Shaping a minibinder for a MoaD family protein

A histidine sits on a loop of this target, a MoaD family protein from a Candidatus Bathyarchaeota archaeon, where its ring can both make hydrogen bonds and rest against other side chains. The site also includes arginines, hydrophobic strand residues and a glycine-rich tail.

Target sequence: MSVRVRVLLHANFRETVGKREIIEEINSNSTLRDILDKLAQKYGRDFKQIVDPGTGAISLEFLVSINGRIMRDANVKLNNDDVLILSIPVGGG

Starting binder, 66 residues: SEEALERFLEEVFEVLYDIMNKVGNFDIEFLRSIFRIFFEAYGGEEENFEKLFKLMLKKLKEAAKQ

Structure prediction before any mutation:
């Protein structure tokens, strides 16, 4: 069985992928970490930098939201029709 | 600089717009918390926070009416 996740891309993620939104199908037991690893495989290592591989913690440099909730731990299960937002809050000039 | 302010406002606008319109979350305090994350990364002066956030909410409301 699979789940479908909408990924809304901002900042450098949008530039890397070339789209504002993508849809990813993943296994129904997949976590946020698993989808980020899949994105890193498809689009490049920028997605791999989001998660600390030793802890599963989301790096403070990144904004990661599922369904309008800020995520700090990538070891959370994804559900069908989840909306994932990825961005990097940019600094002033 | 004006360019840095414009980049900050554009970036946070697009994220807040997606939260409101694609996720369906209109919780003002949540929108404020997201805006603060971008505001702190921008390096904005705290005295300007509420003015800029209220301006952002006005722009988001105007965009939603179209």
């Amino acid at each position: 069985m699979s789940v479908r996740v909408r990924v809304l891309l901002h900042a450098n993620f949008r530039e890397t992928v070339g789209k504002r939104e993508i849809i990813e199908e993943i296994n129904s037991n997949s976590t946020l970490r698993d989808i980020l690893d899949k994105l890193a495989q498809k689009y490049g290592r920028d997605f791999k930098q989001i998660v600390d591989p030793g802890t599963g913690a989301i790096s403070l440099e990144f904004l990661v939201s599922i369904n309008g909730r800020i995520m700090r731990d990538a070891n959370v299960k994804l559900n069908n029709d989840d909306v994932l937002i990825l961005s990097i809050p940019v600094g002033g000039g | 600089s004006e360019e840095a302010l414009e980049r900050f406002l554009e970036e946070v606008f697009e994220v807040l717009y997606d939260i409101m319109n694609k996720v369906g979350n209109f919780d003002i305090e949540f929108l404020r918390s997201i805006f603060r994350i971008f505001f702190e990364a921008y390096g904005g002066e705290e005295e300007n926070f509420e003015k800029l956030f209220k301006l952002m909410l006005k722009k988001l409301k105007e965009a939603a009416k179209q």

Every structure and outcome here is a computed prediction, untested by experiment.

The binder's first helix lies along target L8, H10 and R14, and its second against target L63, I70 and P89. All mutations are in the binder. Each design is built on and compared with the current lead, the best so far, which is initially the starting binder.

Q: Is the design with K22I, F38R and Y42T predicted to improve on the current lead?

A: No, it is a large step backward, and no reliable complex emerges. K22I removes a salt bridge to target E21, while F38R puts a charge where an aromatic ring lay against target L63 and P89. Both are plausible costs. Y42, on the second helix, only grazed the target's tail.

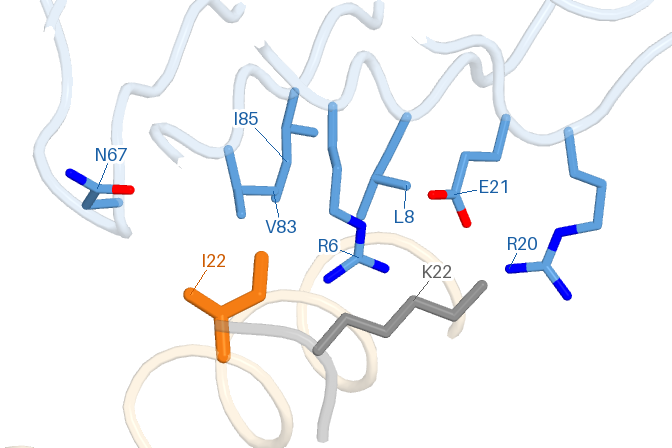
K22I near target R6, L8 and E21, with the old side chain gray, the new one orange and target residues blue. Each close-up shows one of several predicted models, with close polar atoms joined by dashes; the text counts only contacts that most of the models share.

Q: Would E11D, E14V and K22I be a step backward?

A: Yes, predicted binding worsens sharply, with no dependable placement on the target. These first-helix mutations remove the charges that paired binder E14 with target R14 and binder K22 with target E21, which may explain the loss. E11 only brushed target V90.

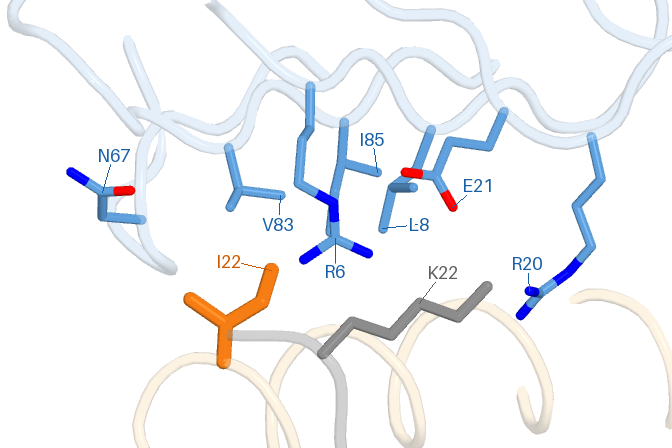
K22I beside target L8, E21 and V83.

Q: Would E14K, N25Y and Y42F make the binder better?

A: Probably not; it looks far worse, and its position becomes uncertain. E14K turns the partner of target R14 positive, so repulsion is a likely contributor. Binder N25, in the loop between the helices, and Y42 had only faint contact with target G68 and the tail, respectively.

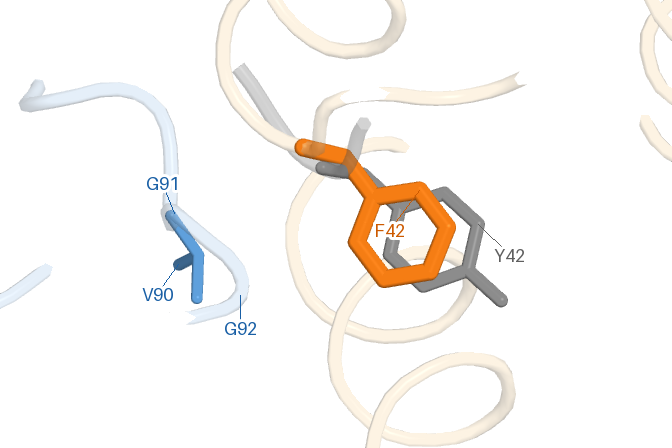
Y42F beside target V90, G91 and G92.

Q: If the current lead acquires E14K, F38L and A41V, which way would binding move?

A: Steeply downward, most likely. No trustworthy binding mode is found. The charge reversal facing target R14 recurs, now with a smaller side chain at target L63 and P89 and a bulkier one replacing binder A41 beside that proline. Their individual effects cannot be separated.

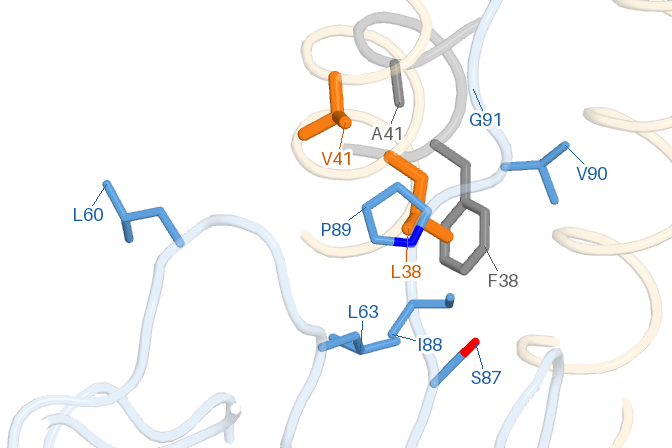
A41V and F38L near target L63, S87 and P89.

Q: Following V15T and F38D, how does the binder compare with the current lead?

A: It is predicted to bind far worse, without a settled position. Binder V15 rested against target H10, and F38 against target L63 and P89. Both mutations make these contacts more polar, and stripping water from an aspartate to cover a hydrophobic patch is probably especially costly.

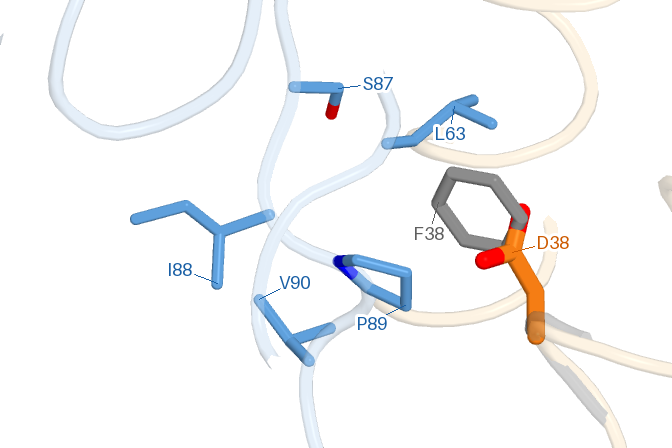
F38D, laid onto the earlier design's pose, near target L63 and P89.

Q: Would E14L, I19P and F30R hurt how this binder sticks to the target?

A: Yes, they are predicted to hurt badly, leaving no credible complex. E14L removes the salt bridge to target R14. I19P puts a helix-breaking proline near target I85. F30R replaces a ring lying on target G68, R69 and I70 with a positive charge that R69 may repel.

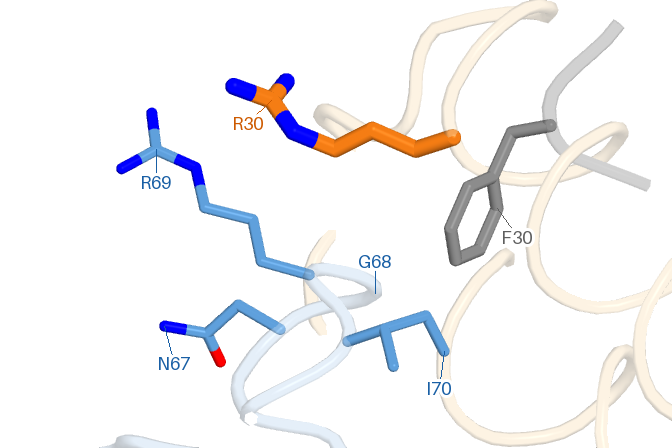
F30R beside target G68, R69 and I70.

Q: Is the design with V23F and I34V predicted to be an improvement?

A: No, it falls far behind, and its placement is unreliable. V23, in the binder's loop, nestled against target N67 and V83, where phenylalanine may be too large. I34V trims a second-helix side chain that reached target L63 and I70. Keeping both positions hydrophobic appears insufficient.

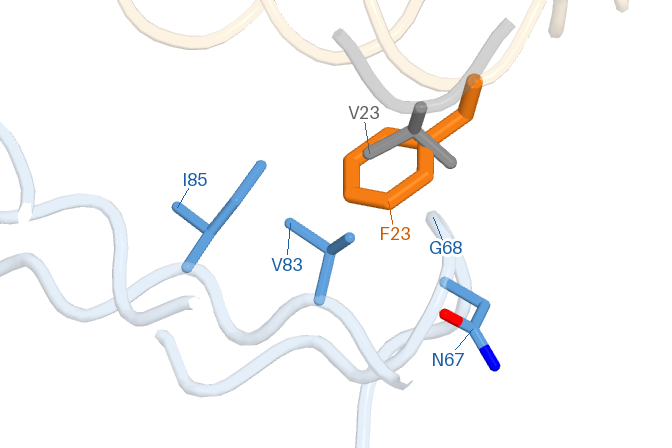
V23F near target N67, G68 and V83.

Q: Would E14D and F30G set this binder back?

A: No, they are predicted to be a large step forward. The shorter D14 keeps the salt bridge to target R14, adds one to target R20, and both touches and hydrogen-bonds to target H10. G30 gives up the ring's contacts with target G68, R69 and I70, merely skimming G68.

Meanwhile, binder V15 gains contact with target I85, and binder I19 with target G68. Losing the ring may let the first helix settle closer, though neither mutation is tested alone. Both are carried forward in the current lead.

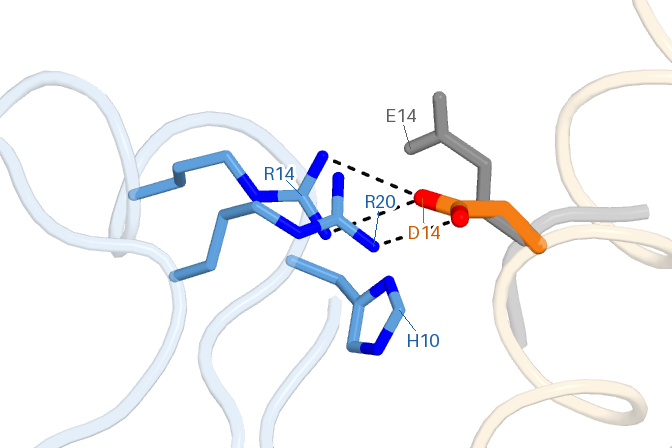
E14D among target H10, R14 and R20.

Q: Would F38I and A41F make the binder better?

A: Probably not; it looks worse. I38 loses target P89 and hardly reaches target L63. F41 touches target P89 and V90, but the backbone hydrogen bond from A41 to target G92 disappears. Binder I37 shifts from P89 to L63, and the new V15 and I19 contacts go, suggesting that moving bulk along the second helix disturbs both helices.

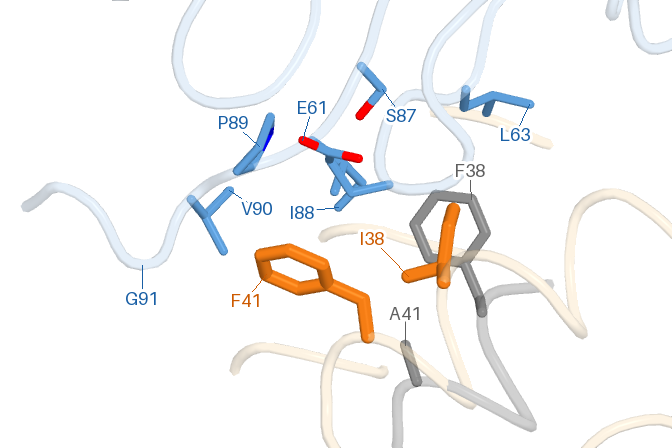
A41F and F38I near target L63, P89 and V90.

Q: With V23F and A41S added, which way would binding move?

A: Sharply downward, most likely, with no convincing docked arrangement. A41S puts a hydroxyl against target P89. V23F again places a ring by target N67 and V83, and its presence in another poor design strengthens the suspicion of crowding without proving it.

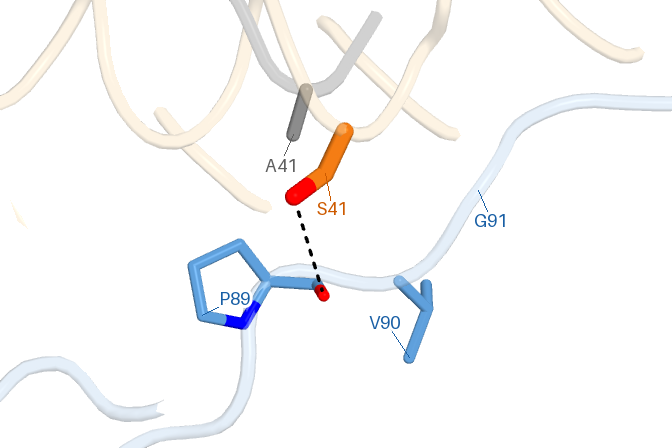
A41S beside target P89, V90 and G91.

Q: Following D18E, K22I and A41R, how does the binder compare?

A: It is predicted to bind far worse. E18 keeps the contact with target L8 and the hydrogen bond to target H10. I22 touches target L8 and V83 and ends a like-charge encounter with target R6, but forfeits the salt bridge to target E21. R41 adds a hydrogen bond to the backbone of target E61.

Although unmutated, binder D14 loses its hold on target H10 and R14. That loss, together with the E21 pairing, may outweigh the gains.

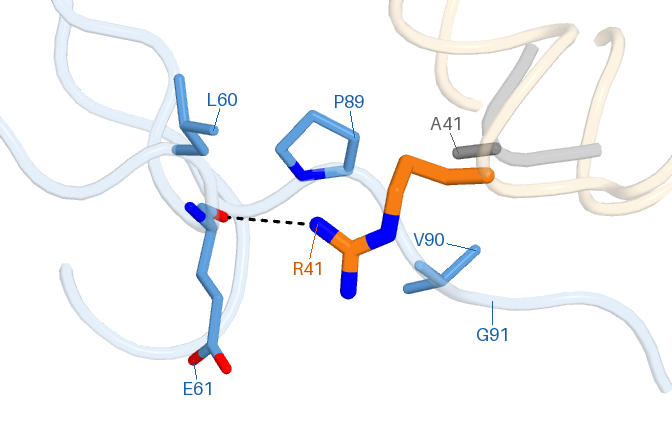
A41R near target E61, P89 and V90.

Q: Would V23D and S33Y hurt binding?

A: Yes, considerably, according to the prediction. D23 still touches target N67 and V83 and adds hydrogen bonds to the target backbone at N67 and G68. On the second helix, Y33 leans on target I70, which serine scarcely reached, and hydrogen-bonds to target R72. However, binder V15, I19 and I34 lose contact with target I85, G68 and L63, respectively. The polar gains seem to come at the expense of close packing.

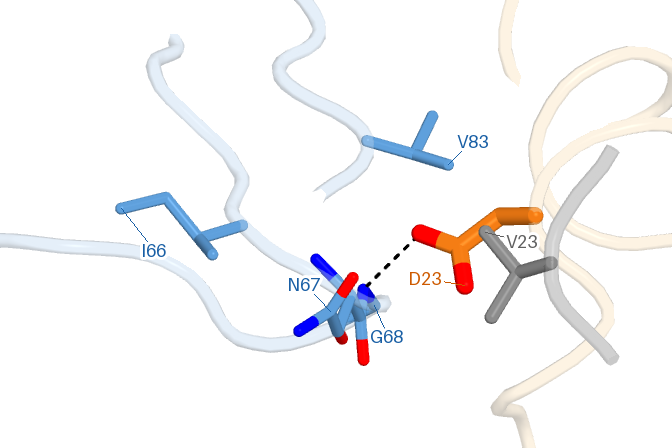
V23D beside target N67, G68 and V83.

Q: Is the design with I19V, S33D and I37V predicted to beat the current lead?

A: Yes, it is an improvement. V19 only grazes target G68 and I85, which isoleucine pressed against. V37 keeps target P89 but releases target I70, and D33, like serine, hardly touches I70. Binder A4 regains target G92, V15 loses target I85, and K22 moves clear of target R6.

Reduced repulsion from R6 may help, but the contacts do not clearly explain the gain. All three mutations join the current lead.

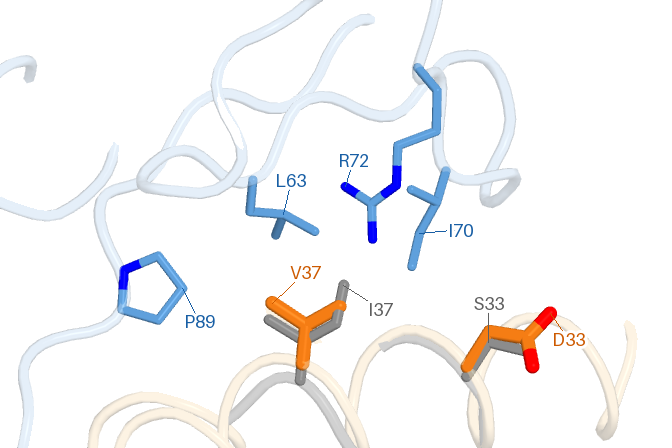
I37V and S33D near target I70, R72 and P89.

Q: Would V19W, K22M and I34L be a step backward?

A: Yes, predicted binding worsens greatly, and the binder cannot be placed with confidence. Tryptophan may not fit where valine skimmed target G68 and I85. K22M removes the charge that paired with target E21, and I34L reshapes the side chain meeting target L63 and I70.

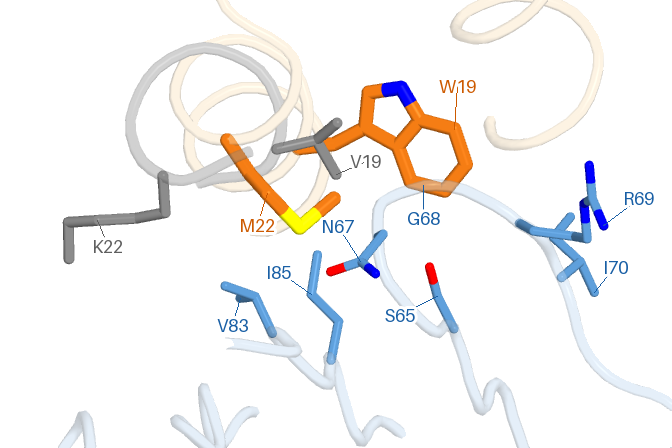
K22M and V19W near target G68, V83 and I85.

Q: Would D18Y and G30Q make the binder better?

A: Probably not; it looks worse. Y18 spreads across target R6, L8, V83 and I85 and hydrogen-bonds to target E21, while Q30 touches target G68 and R69 and bonds to the backbone of target N67 and G68. Yet target H10 loses its hydrogen bonds from binder positions 14 and 18, and binder K22 loses target L8 and E21. The broader contact apparently fails to replace these specific pairings.

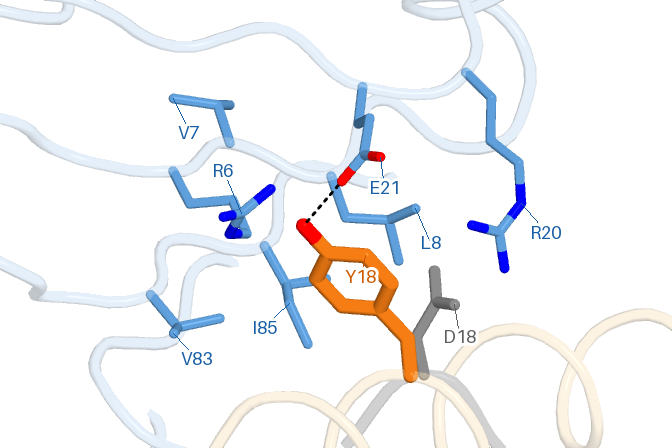
D18Y near target R6, L8, E21 and I85.

Q: If the current lead acquires D27N, I34G and F38L, where would binding go?

A: Far downward, most likely. In the binder's loop, D27N loses a salt bridge to target R69. G34 leaves target L63 and I70 largely untouched, and glycine may also loosen the helix. L38 retains target L63 and P89, though binder V37 loses P89. The first two mutations are the likelier causes.

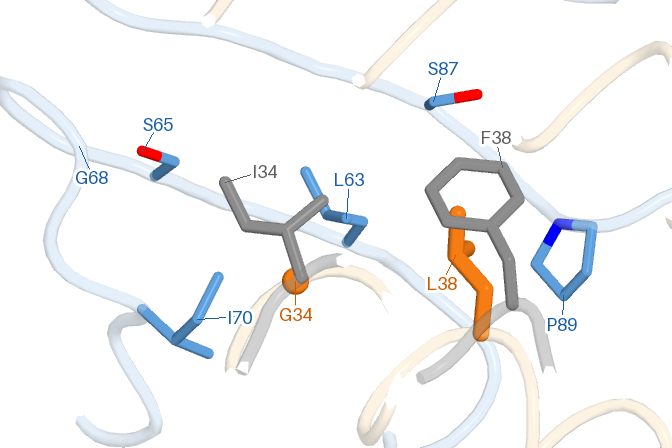
F38L and I34G near target L63, I70 and P89.

Q: Following E11V, D33L and F38W, how does the binder compare with the current lead?

A: It is predicted to bind worse. V11 loses a faint contact with target P89 and V90, and L33 remains marginal at target I70. W38 keeps target L63 and P89 and adds target S87, while binder A4 loses target G92. These small contact changes leave the decline largely unexplained.

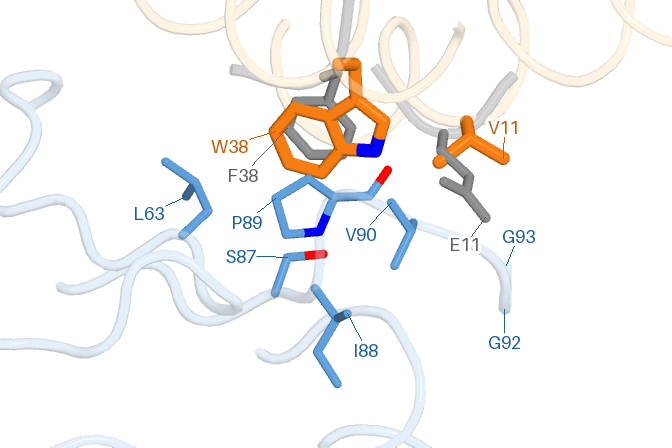
F38W and E11V near target L63, S87, P89 and V90.

The best design overall carries E14D, I19V, F30G, S33D and I37V. It is predicted to bind far better than the starting binder, with a confidently modelled interface.

Final sequence: SEEALERFLEEVFDVLYDVMNKVGNFDIEGLRDIFRVFFEAYGGEEENFEKLFKLMLKKLKEAAKQ

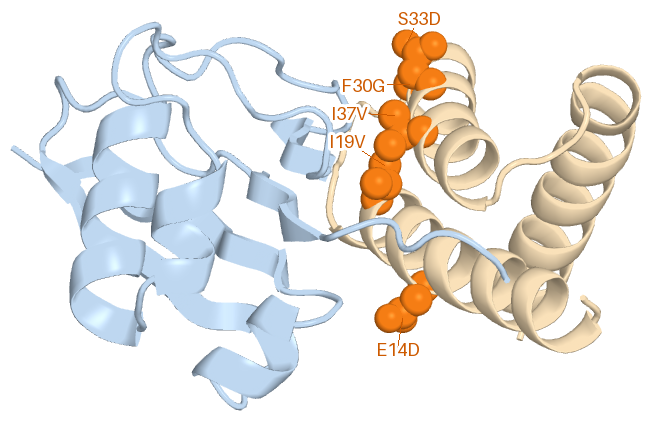
The final complex, with the target pale blue, the binder pale orange and side chains that differ from the start as orange spheres.

What does this target want from a binder? Since mutations always come in groups, preferences at single positions are inferences. The predictions favor short acidic side chains at binder positions 14 and 18, both hydrogen-bonding to target H10, with D14 also pairing with target R14. They favor keeping binder K22 opposite target E21 and binder D27 opposite target R69.

Hydrophobic contacts carry the rest: binder V15 on target H10, V23 on target N67 and V83, I34 on target L63 and I70, and F38 on target L63 and P89. Small side chains appear to suit the binder elsewhere, with valine at 19, glycine at 30, and V37 and A41 beside target P89.

The predictions argue against positive or hydrophobic residues at binder position 14, uncharged ones at 22, charges at 38, and bulky rings at 19 or 23. Above all, they favor preserving the hydrogen bonds to target H10 and the hydrophobic fit over adding contacts that displace them.